Designing a minibinder against a phosphoglycerate mutase-like protein

The target, a phosphoglycerate mutase-like protein from Glomeromycetes: MLETIYFTRHGHRSDWIVPVLNNCYPTGLFYDPQLSPHGCNQAKELAQYFVNNTIQLDKIYSSPLFRTVQTANYVAENLDLEILVENGLGEWEIPEPASTSKLREFFPRINTLYTSVSNHPKADETIQDVHDRLNKTMQEIISRCEAEGQIKSILLVGHAASVTAGVRAVLEDRLAVVNCGTCSLSKFVREGGKWKLRLNGDCSFLSGGEENNWAFD

The starting 70-residue binder: MEFIEIDEKDEKLLIKIAEWLIKRAKGEEKEKLEELFEEFLNSEDDEEELNIKGNELTEYAQYLMKKHDF

The two are predicted to dock like this:
């Protein structure tokens, strides 16, 4: 029975400190920046948090953007897990991301047999469309984990918009205030058949504290 | 933001970025982006002006991408 759900946002982006014309885009897409060196450090601290607290994860899901897979990969390496690329966790208002095949060239831990819940979202999504997408995505992920059995704890790696909407979806509260700094950690525990939020964008394990919180409506 | 000498590859990339951002920007931000883009396109025959206008456009583009989490 699924007992724990974690959400995190990708780390600090390279294009926040390196000019876009001087930056490196591993997938060749200018809207798909990698992590900055600082973002890599945030992701390492996130990965170490799971080790330090002896947290077991059964599955790691990531948005199809390079920076979210990169963040997920630090955790996956520490816990010896695969990465499941899920289009439903995708960024708001972007064109089509790189293919899973392209991403696997950089991240061998991607499981290419995983079938995404959703197609890649359209670039013209409204704010409500994002919430609807994450409601559907979270319902289906939870259902698949329950049907598979033996899945107790999962991590989802996304963006400020998709993490916020995902947290609200699990809470069943469209108006919940969600803290969403880079590599912040939100945690749900199942209690009495209901999901309870026990961490809301926690950054206490990050040496730089909370950074880059971006409020999604 | 570090000043960049803009070569042909940079010019092509900046055009793609500007066109993408113009589709998403709204109101006064869209108008400013369109103005900077037009000035950049009109500078193609003057290397010094191309670099100046290209850097102005790049700086504003990068500001918008961070502000809106694009």
């Amino acid at each position: 029975m699924l007992e724990t759900i974690y959400f995190t946002r990708h780390g600090h982006r390279s294009d926040w400190i390196v000019p876009v014309l001087n930056n490196c885009y591993p997938t060749g897409l200018f809207y798909d920046p990698q992590l900055s060196p600082h973002g890599c450090n945030q992701a390492k601290e996130l990965a170490q948090y799971f080790v330090n607290n002896t947290i077991q994860l059964d599955k790691i899901y990531s948005s199809p953007l390079f920076r979210t897979v990169q963040t997920a990969n630090y955790v996956a390496e520490n816990l010896d897990l695969e990465i499941l690329v899920e289009n439903g966790l995708g960024e708001w208002e972007i064109p089509e991301p790189a293919s899973t095949s392209k991403l696997r060239e950089f991240f061998p831990r991607i499981n290419t047999l995983y079938t995404s819940v959703s197609n890649h979202p359209k670039a013209d999504e409204t704010i409500q469309d994002v919430h609807d997408r994450l409601n559907k995505t979270m319902q289906e992920i939870i259902s698949r984990c329950e049907a598979e059995g033996q899945i107790k704890s999962i991590l989802l790696v996304g963006h400020a918009a998709s993490v916020t909407a995902g947290v609200r979806a699990v809470l069943e509260d469209r108006l919940a205030v969600v803290n969403c700094g880079t590599c912040s950690l939100s945690k749900f525990v199942r209690e009495g058949g209901k999901w309870k939020l026990r961490l809301n964008g926690d950054c206490s394990f990050l040496s730089g504290g909370e950074e880059n919180n971006w409020a999604f409506d | 933001m570090e000043f960049i000498e803009i070569d042909e590859k940079d010019e092509k990339l900046l055009i793609k970025i500007a066109e993408w951002l113009i589709k998403r920007a709204k109101g006064e931000e869209k108008e400013k982006l369109e103005e900077l883009f037009e000035e950049f396109l009109n500078s193609e025959d003057d290397e010094e002006e191309l670099n100046i206008k290209g850097n102005e456009l790049t700086e504003y583009a990068q500001y918008l991408m961070k502000k809106h989490d694009f």

The target site included a stretch from D15 to Y25, loop residues F30 and E91 to P95, arginines R9 and R13, and N212 and W214 near the C terminus. The binder faced it with helices 1 and 3 and both ends of its chain. Every structure and outcome here was computed, with nothing measured in a laboratory. Each design added mutations to the current lead, initially the starting binder, and was compared with it.

Design 1. K16V+R24Y+Q62W came out behind in the prediction. In helix 3, Q62 had hydrogen-bonded to the target's backbone at D15, V18 and V20; tryptophan kept only the D15 bond. In helix 1, tyrosine traded R24's bond to the target's E93 backbone for packing, while valine settled against target F30. The lost hydrogen bonds may have outweighed the added packing.

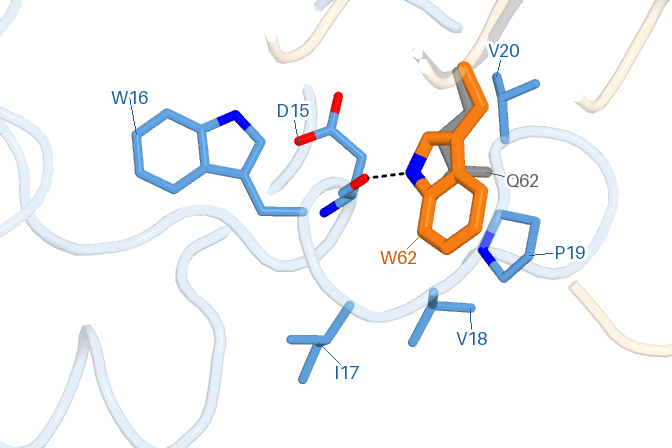
Q62W beside target residues D15 to V20, with the old side chain gray, the new one orange and the target's residues blue. In every panel, a dashed line is a polar contact in that particular model; the text goes by what most predictions agree on, which may be fewer bonds.

Design 2. L13I also fell behind. This helix 1 leucine had touched both L21 and F30 on the target, but isoleucine reached only L21. Branching nearer the backbone probably suited the spot less well.

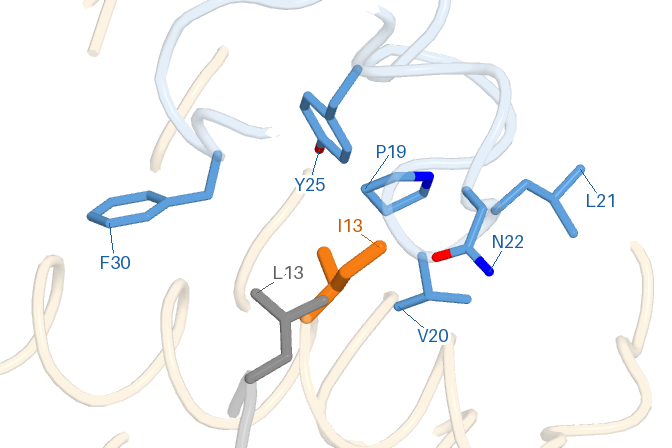
L13I with target residues including L21, Y25 and F30.

Design 3. The prediction put I4E+Q62F+F70W behind the current lead. Glutamate gave up the N-terminal loop's packing against target P19 and N22, and phenylalanine could not make Q62's side-chain hydrogen bonds. Either loss might have mattered. The terminal residue's bond to target R13 survived, as it used the binder's backbone.

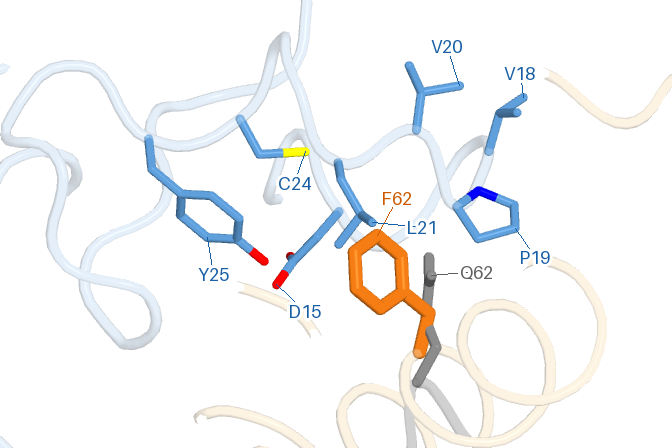
Q62F with target residues including D15, P19 and L21.

Design 4. L13V came out behind. Like isoleucine, valine kept target L21 and lost F30, and the binder's Q62 again lost its bond to target V20. Together, these designs suggested that leucine's reach was useful.

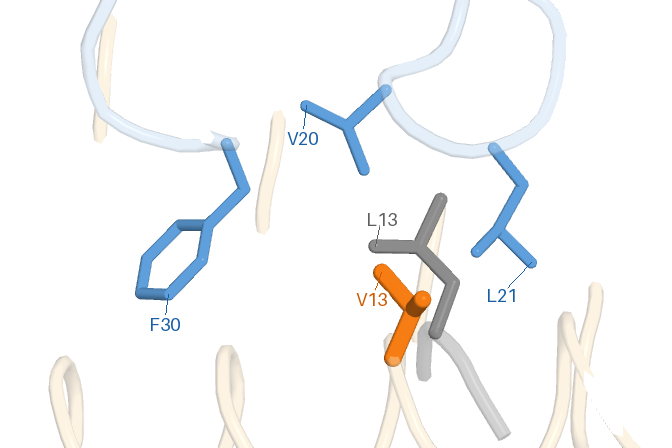
L13V with target V20, L21 and F30.

Design 5. W20Y came out ahead in the prediction and became the current lead. The smaller ring in helix 1 preserved tryptophan's contacts with target F30 and P95 and added Y31, perhaps fitting better among these ring-shaped side chains.

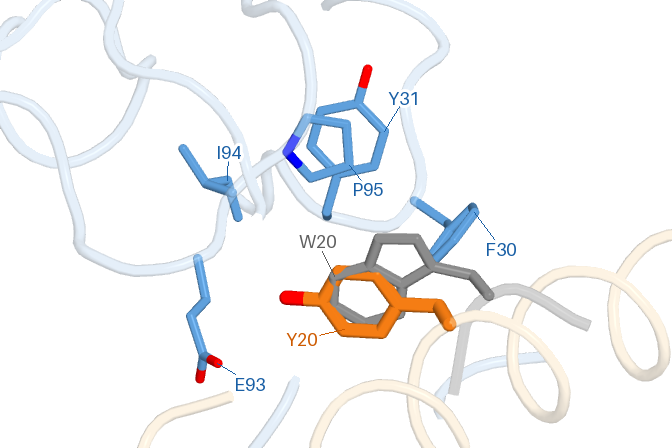
W20Y with target F30, Y31 and E93 to P95.

Design 6. L14A+Q62N+M65K+F70N landed far behind. The complex could not be modelled reliably, so the new contacts were unknown. The mutations shortened L14, which had rested against target L21, shortened the hydrogen-bonding Q62, put a charge near target R13 and removed the terminal ring. No single cause could be identified.

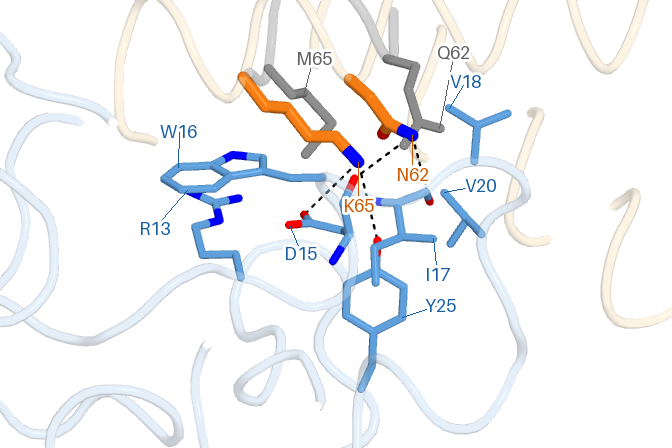
Q62N and M65K with target residues including R13, D15 and V20.

Design 7. K16Q+Y20E+M65S+K67I likewise finished far behind, without a dependable placement on the target. Binder K16 and Y20 had both leaned on target F30. Replacing the ring with a charged glutamate was a plausible cause, though the accompanying mutations left that uncertain.

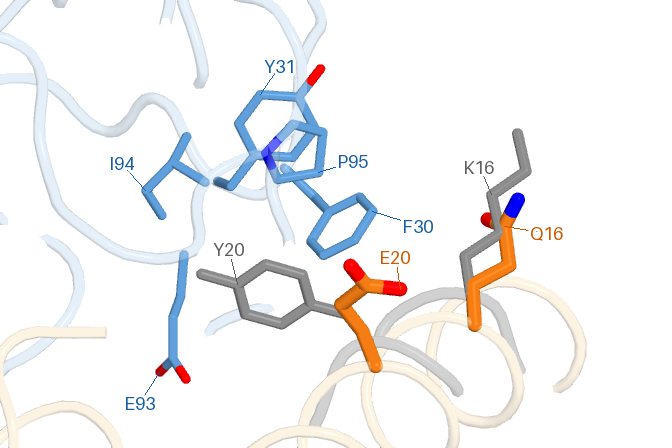
Y20E and K16Q with target F30, Y31 and E93 to P95.

Design 8. D10M+E11Y+T58V+Q62S came out level and was not kept. Serine lost Q62's hydrogen bonds but lay against target W16 and P19. Methionine and valine met target V20, while position 11 stayed out of contact. New packing may have offset the losses.

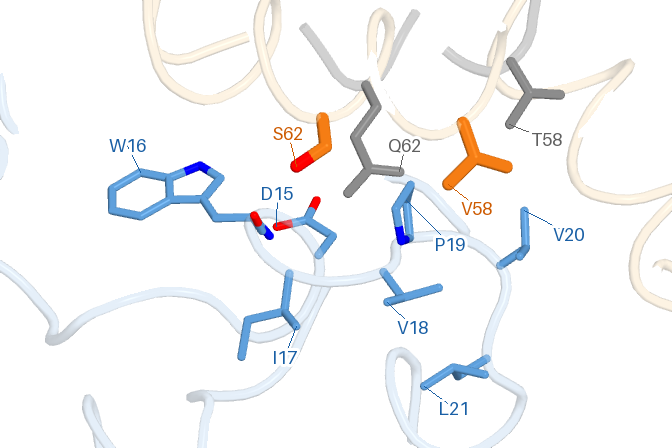
Q62S and T58V with target residues D15 to L21.

Design 9. R24K+M65L+K66E pulled ahead and became the current lead. Lysine kept the bond to the target's E93 backbone and added a salt bridge to its acidic side chain. In helix 3, M65 had only grazed the target, whereas leucine rested against D15 and bonded to W16 through its own backbone. Position 66 stayed against target W16. These gains may have outweighed the loss of Q62's hydrogen bonds, but no mutation was tested alone.

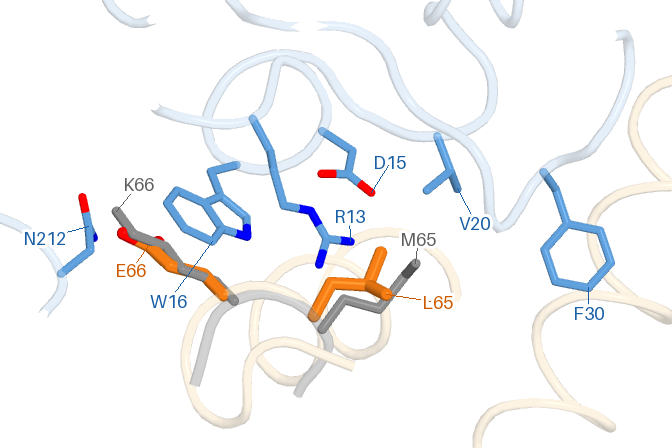
M65L and K66E with target residues including D15, W16 and N212.

Design 10. With K9E+N42D+T58M+Q62S, the binder came out ahead, and all these mutations passed into the current lead. Where Q62 had been making only faint contact, serine bonded to the target's D15 backbone and nestled against W16. Position 58 left target L21 and merely brushed V18, while binder L13 and I17 gained target Y25. Binder positions 9 and 42 made no lasting contact. A small polar residue at 62 may have helped the helices reseat, although the credit belonged to the whole set.

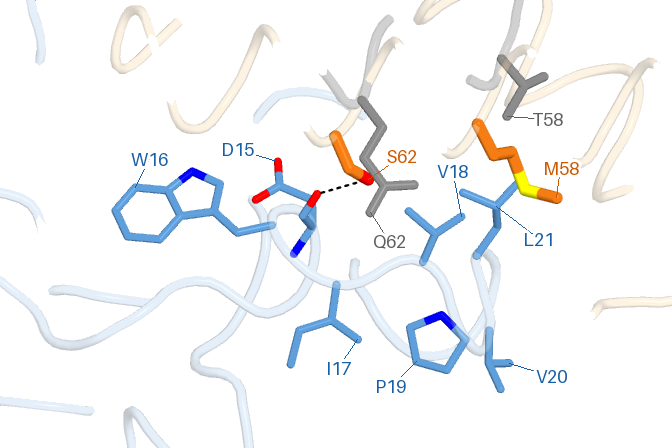
Q62S and T58M with target residues D15 to L21.

Design 11. L13V+M58Q+E59R came out far behind. Valine touched target L21 in place of Y25, binder I17 also lost Y25, and S62 lost its bond to target D15. Glutamine made only glancing contacts and arginine no steady ones. This fitted the earlier preference for leucine at 13 without isolating it.

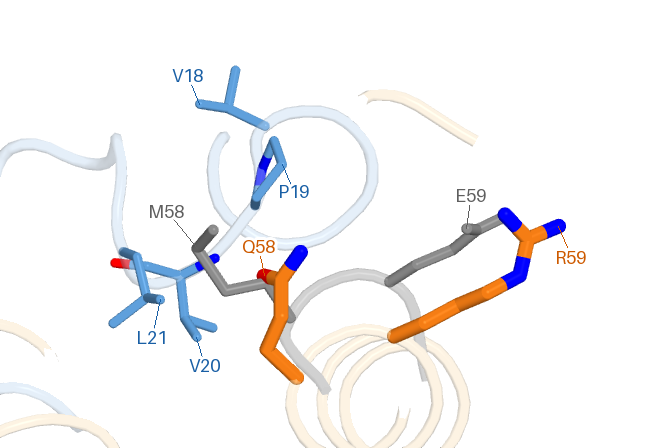
M58Q and E59R with target residues V18 to L21.

Design 12. E28K left the prediction essentially unchanged and was not kept. Neither side chain at this helix 2 position held a contact with the target, which probably explained why reversing the charge mattered so little.

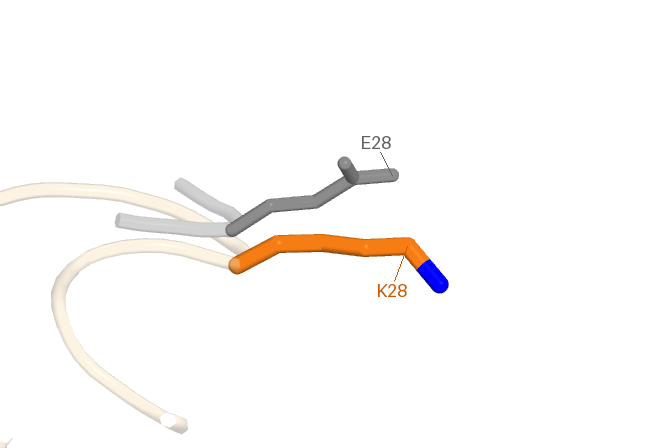
E28K, with no target residue close enough to be drawn.

Design 13. I17M+M58W+S62L+E66F dropped far behind, and no trustworthy complex emerged. In the current lead, I17 touched target Y25 and F30, while S62 and E66 hydrogen-bonded to target D15 and N212. Large nonpolar side chains in helix 3 could not supply those bonds and may also have crowded the interface.

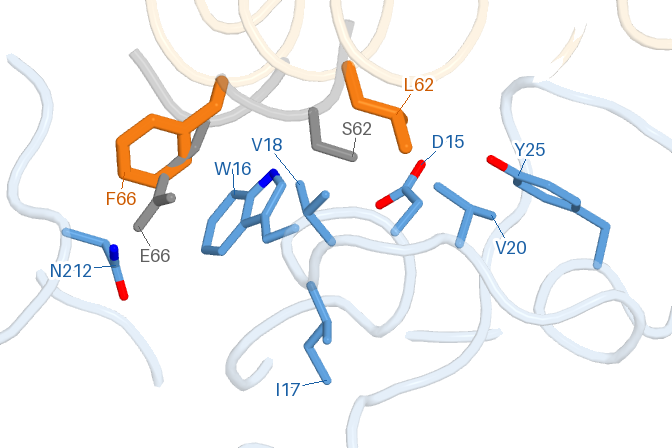
S62L and E66F with target residues including D15, W16 and N212.

Design 14. M58P came out behind. Both residues only skimmed the target near V18, and contacts elsewhere were both gained and lost, so they offered little explanation. Proline, which lacks a backbone NH, may have disturbed helix 3.

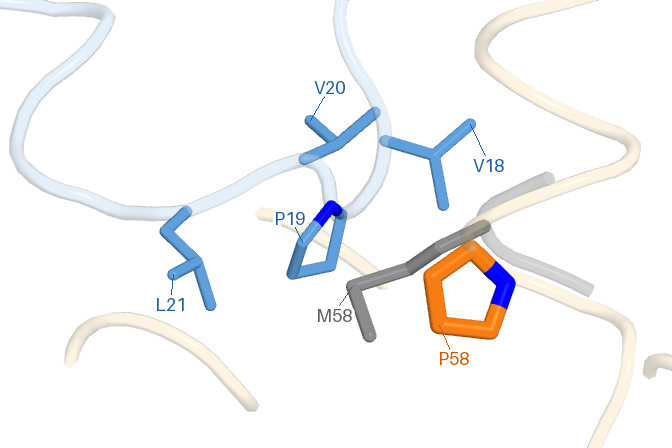
M58P with target residues V18 to L21.

Design 15. I17W also trailed the current lead. Tryptophan hydrogen-bonded to target Y25 and touched V20, but gave up isoleucine's packing against Y25 and F30, while binder S62 lost target W16. The new bond apparently did not make up for the poorer fit.

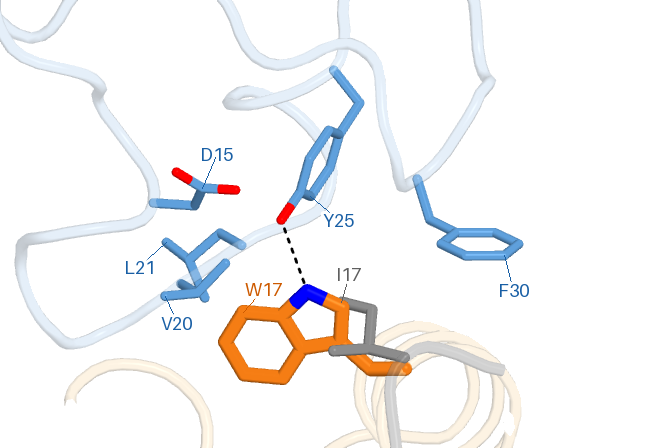
I17W with target residues including V20, Y25 and F30.

Design 16. E66Y+K67M+H68F+D69H came out far behind in the prediction. In the C-terminal loop, D69 had formed salt bridges with target R9 and R13; histidine lost them despite making new hydrogen bonds. Tyrosine preserved E66's contacts, but methionine had no steady contact and position 68 lost its backbone bond to target W214. Removing the negative charge beside the arginines seemed the likeliest cause, though it was not tested separately.

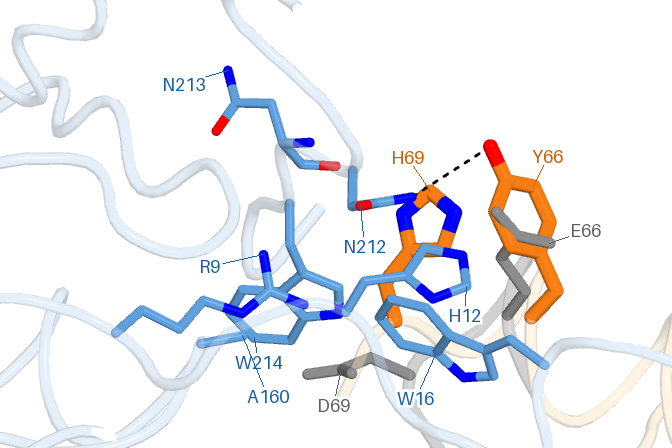
D69H and E66Y with target residues including R9, W16, N212 and W214.

Design 10 was the best overall, far ahead of the start and with a confidently predicted interface. It carried K9E+W20Y+R24K+N42D+T58M+Q62S+M65L+K66E.

The final sequence: MEFIEIDEEDEKLLIKIAEYLIKKAKGEEKEKLEELFEEFLDSEDDEEELNIKGNELMEYASYLLEKHDF

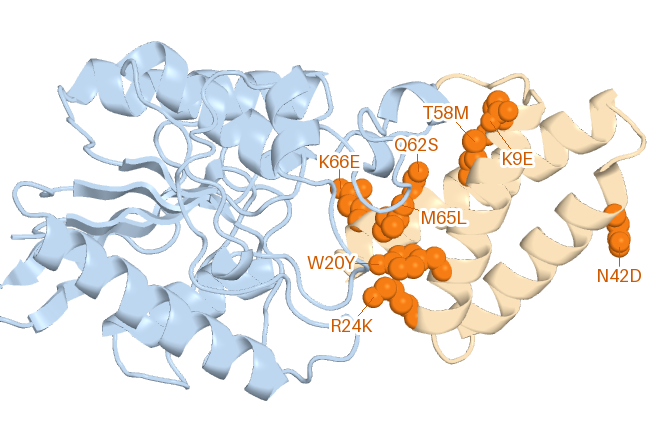
The final complex, with the target pale blue, the binder pale orange and side chains that differ from the start as orange spheres.

Against this target, the predictions favored a helix 1 that covered the target's Y25 and F30 with L13, I17 and Y20. Single mutations supported these choices: leucine over isoleucine or valine at 13, isoleucine over tryptophan at 17, and tyrosine over tryptophan at 20. Support for the rest came from combined mutations and modelled contacts. The favored binder had a positive K24 beside target E93, a small polar S62 and nonpolar L65 against target D15 and W16, E66 reaching target N212, and an acidic D69 between target R9 and R13. The predictions argued against proline at 58 and, less directly, against bulky nonpolar residues at 62 or losing the charge at 69.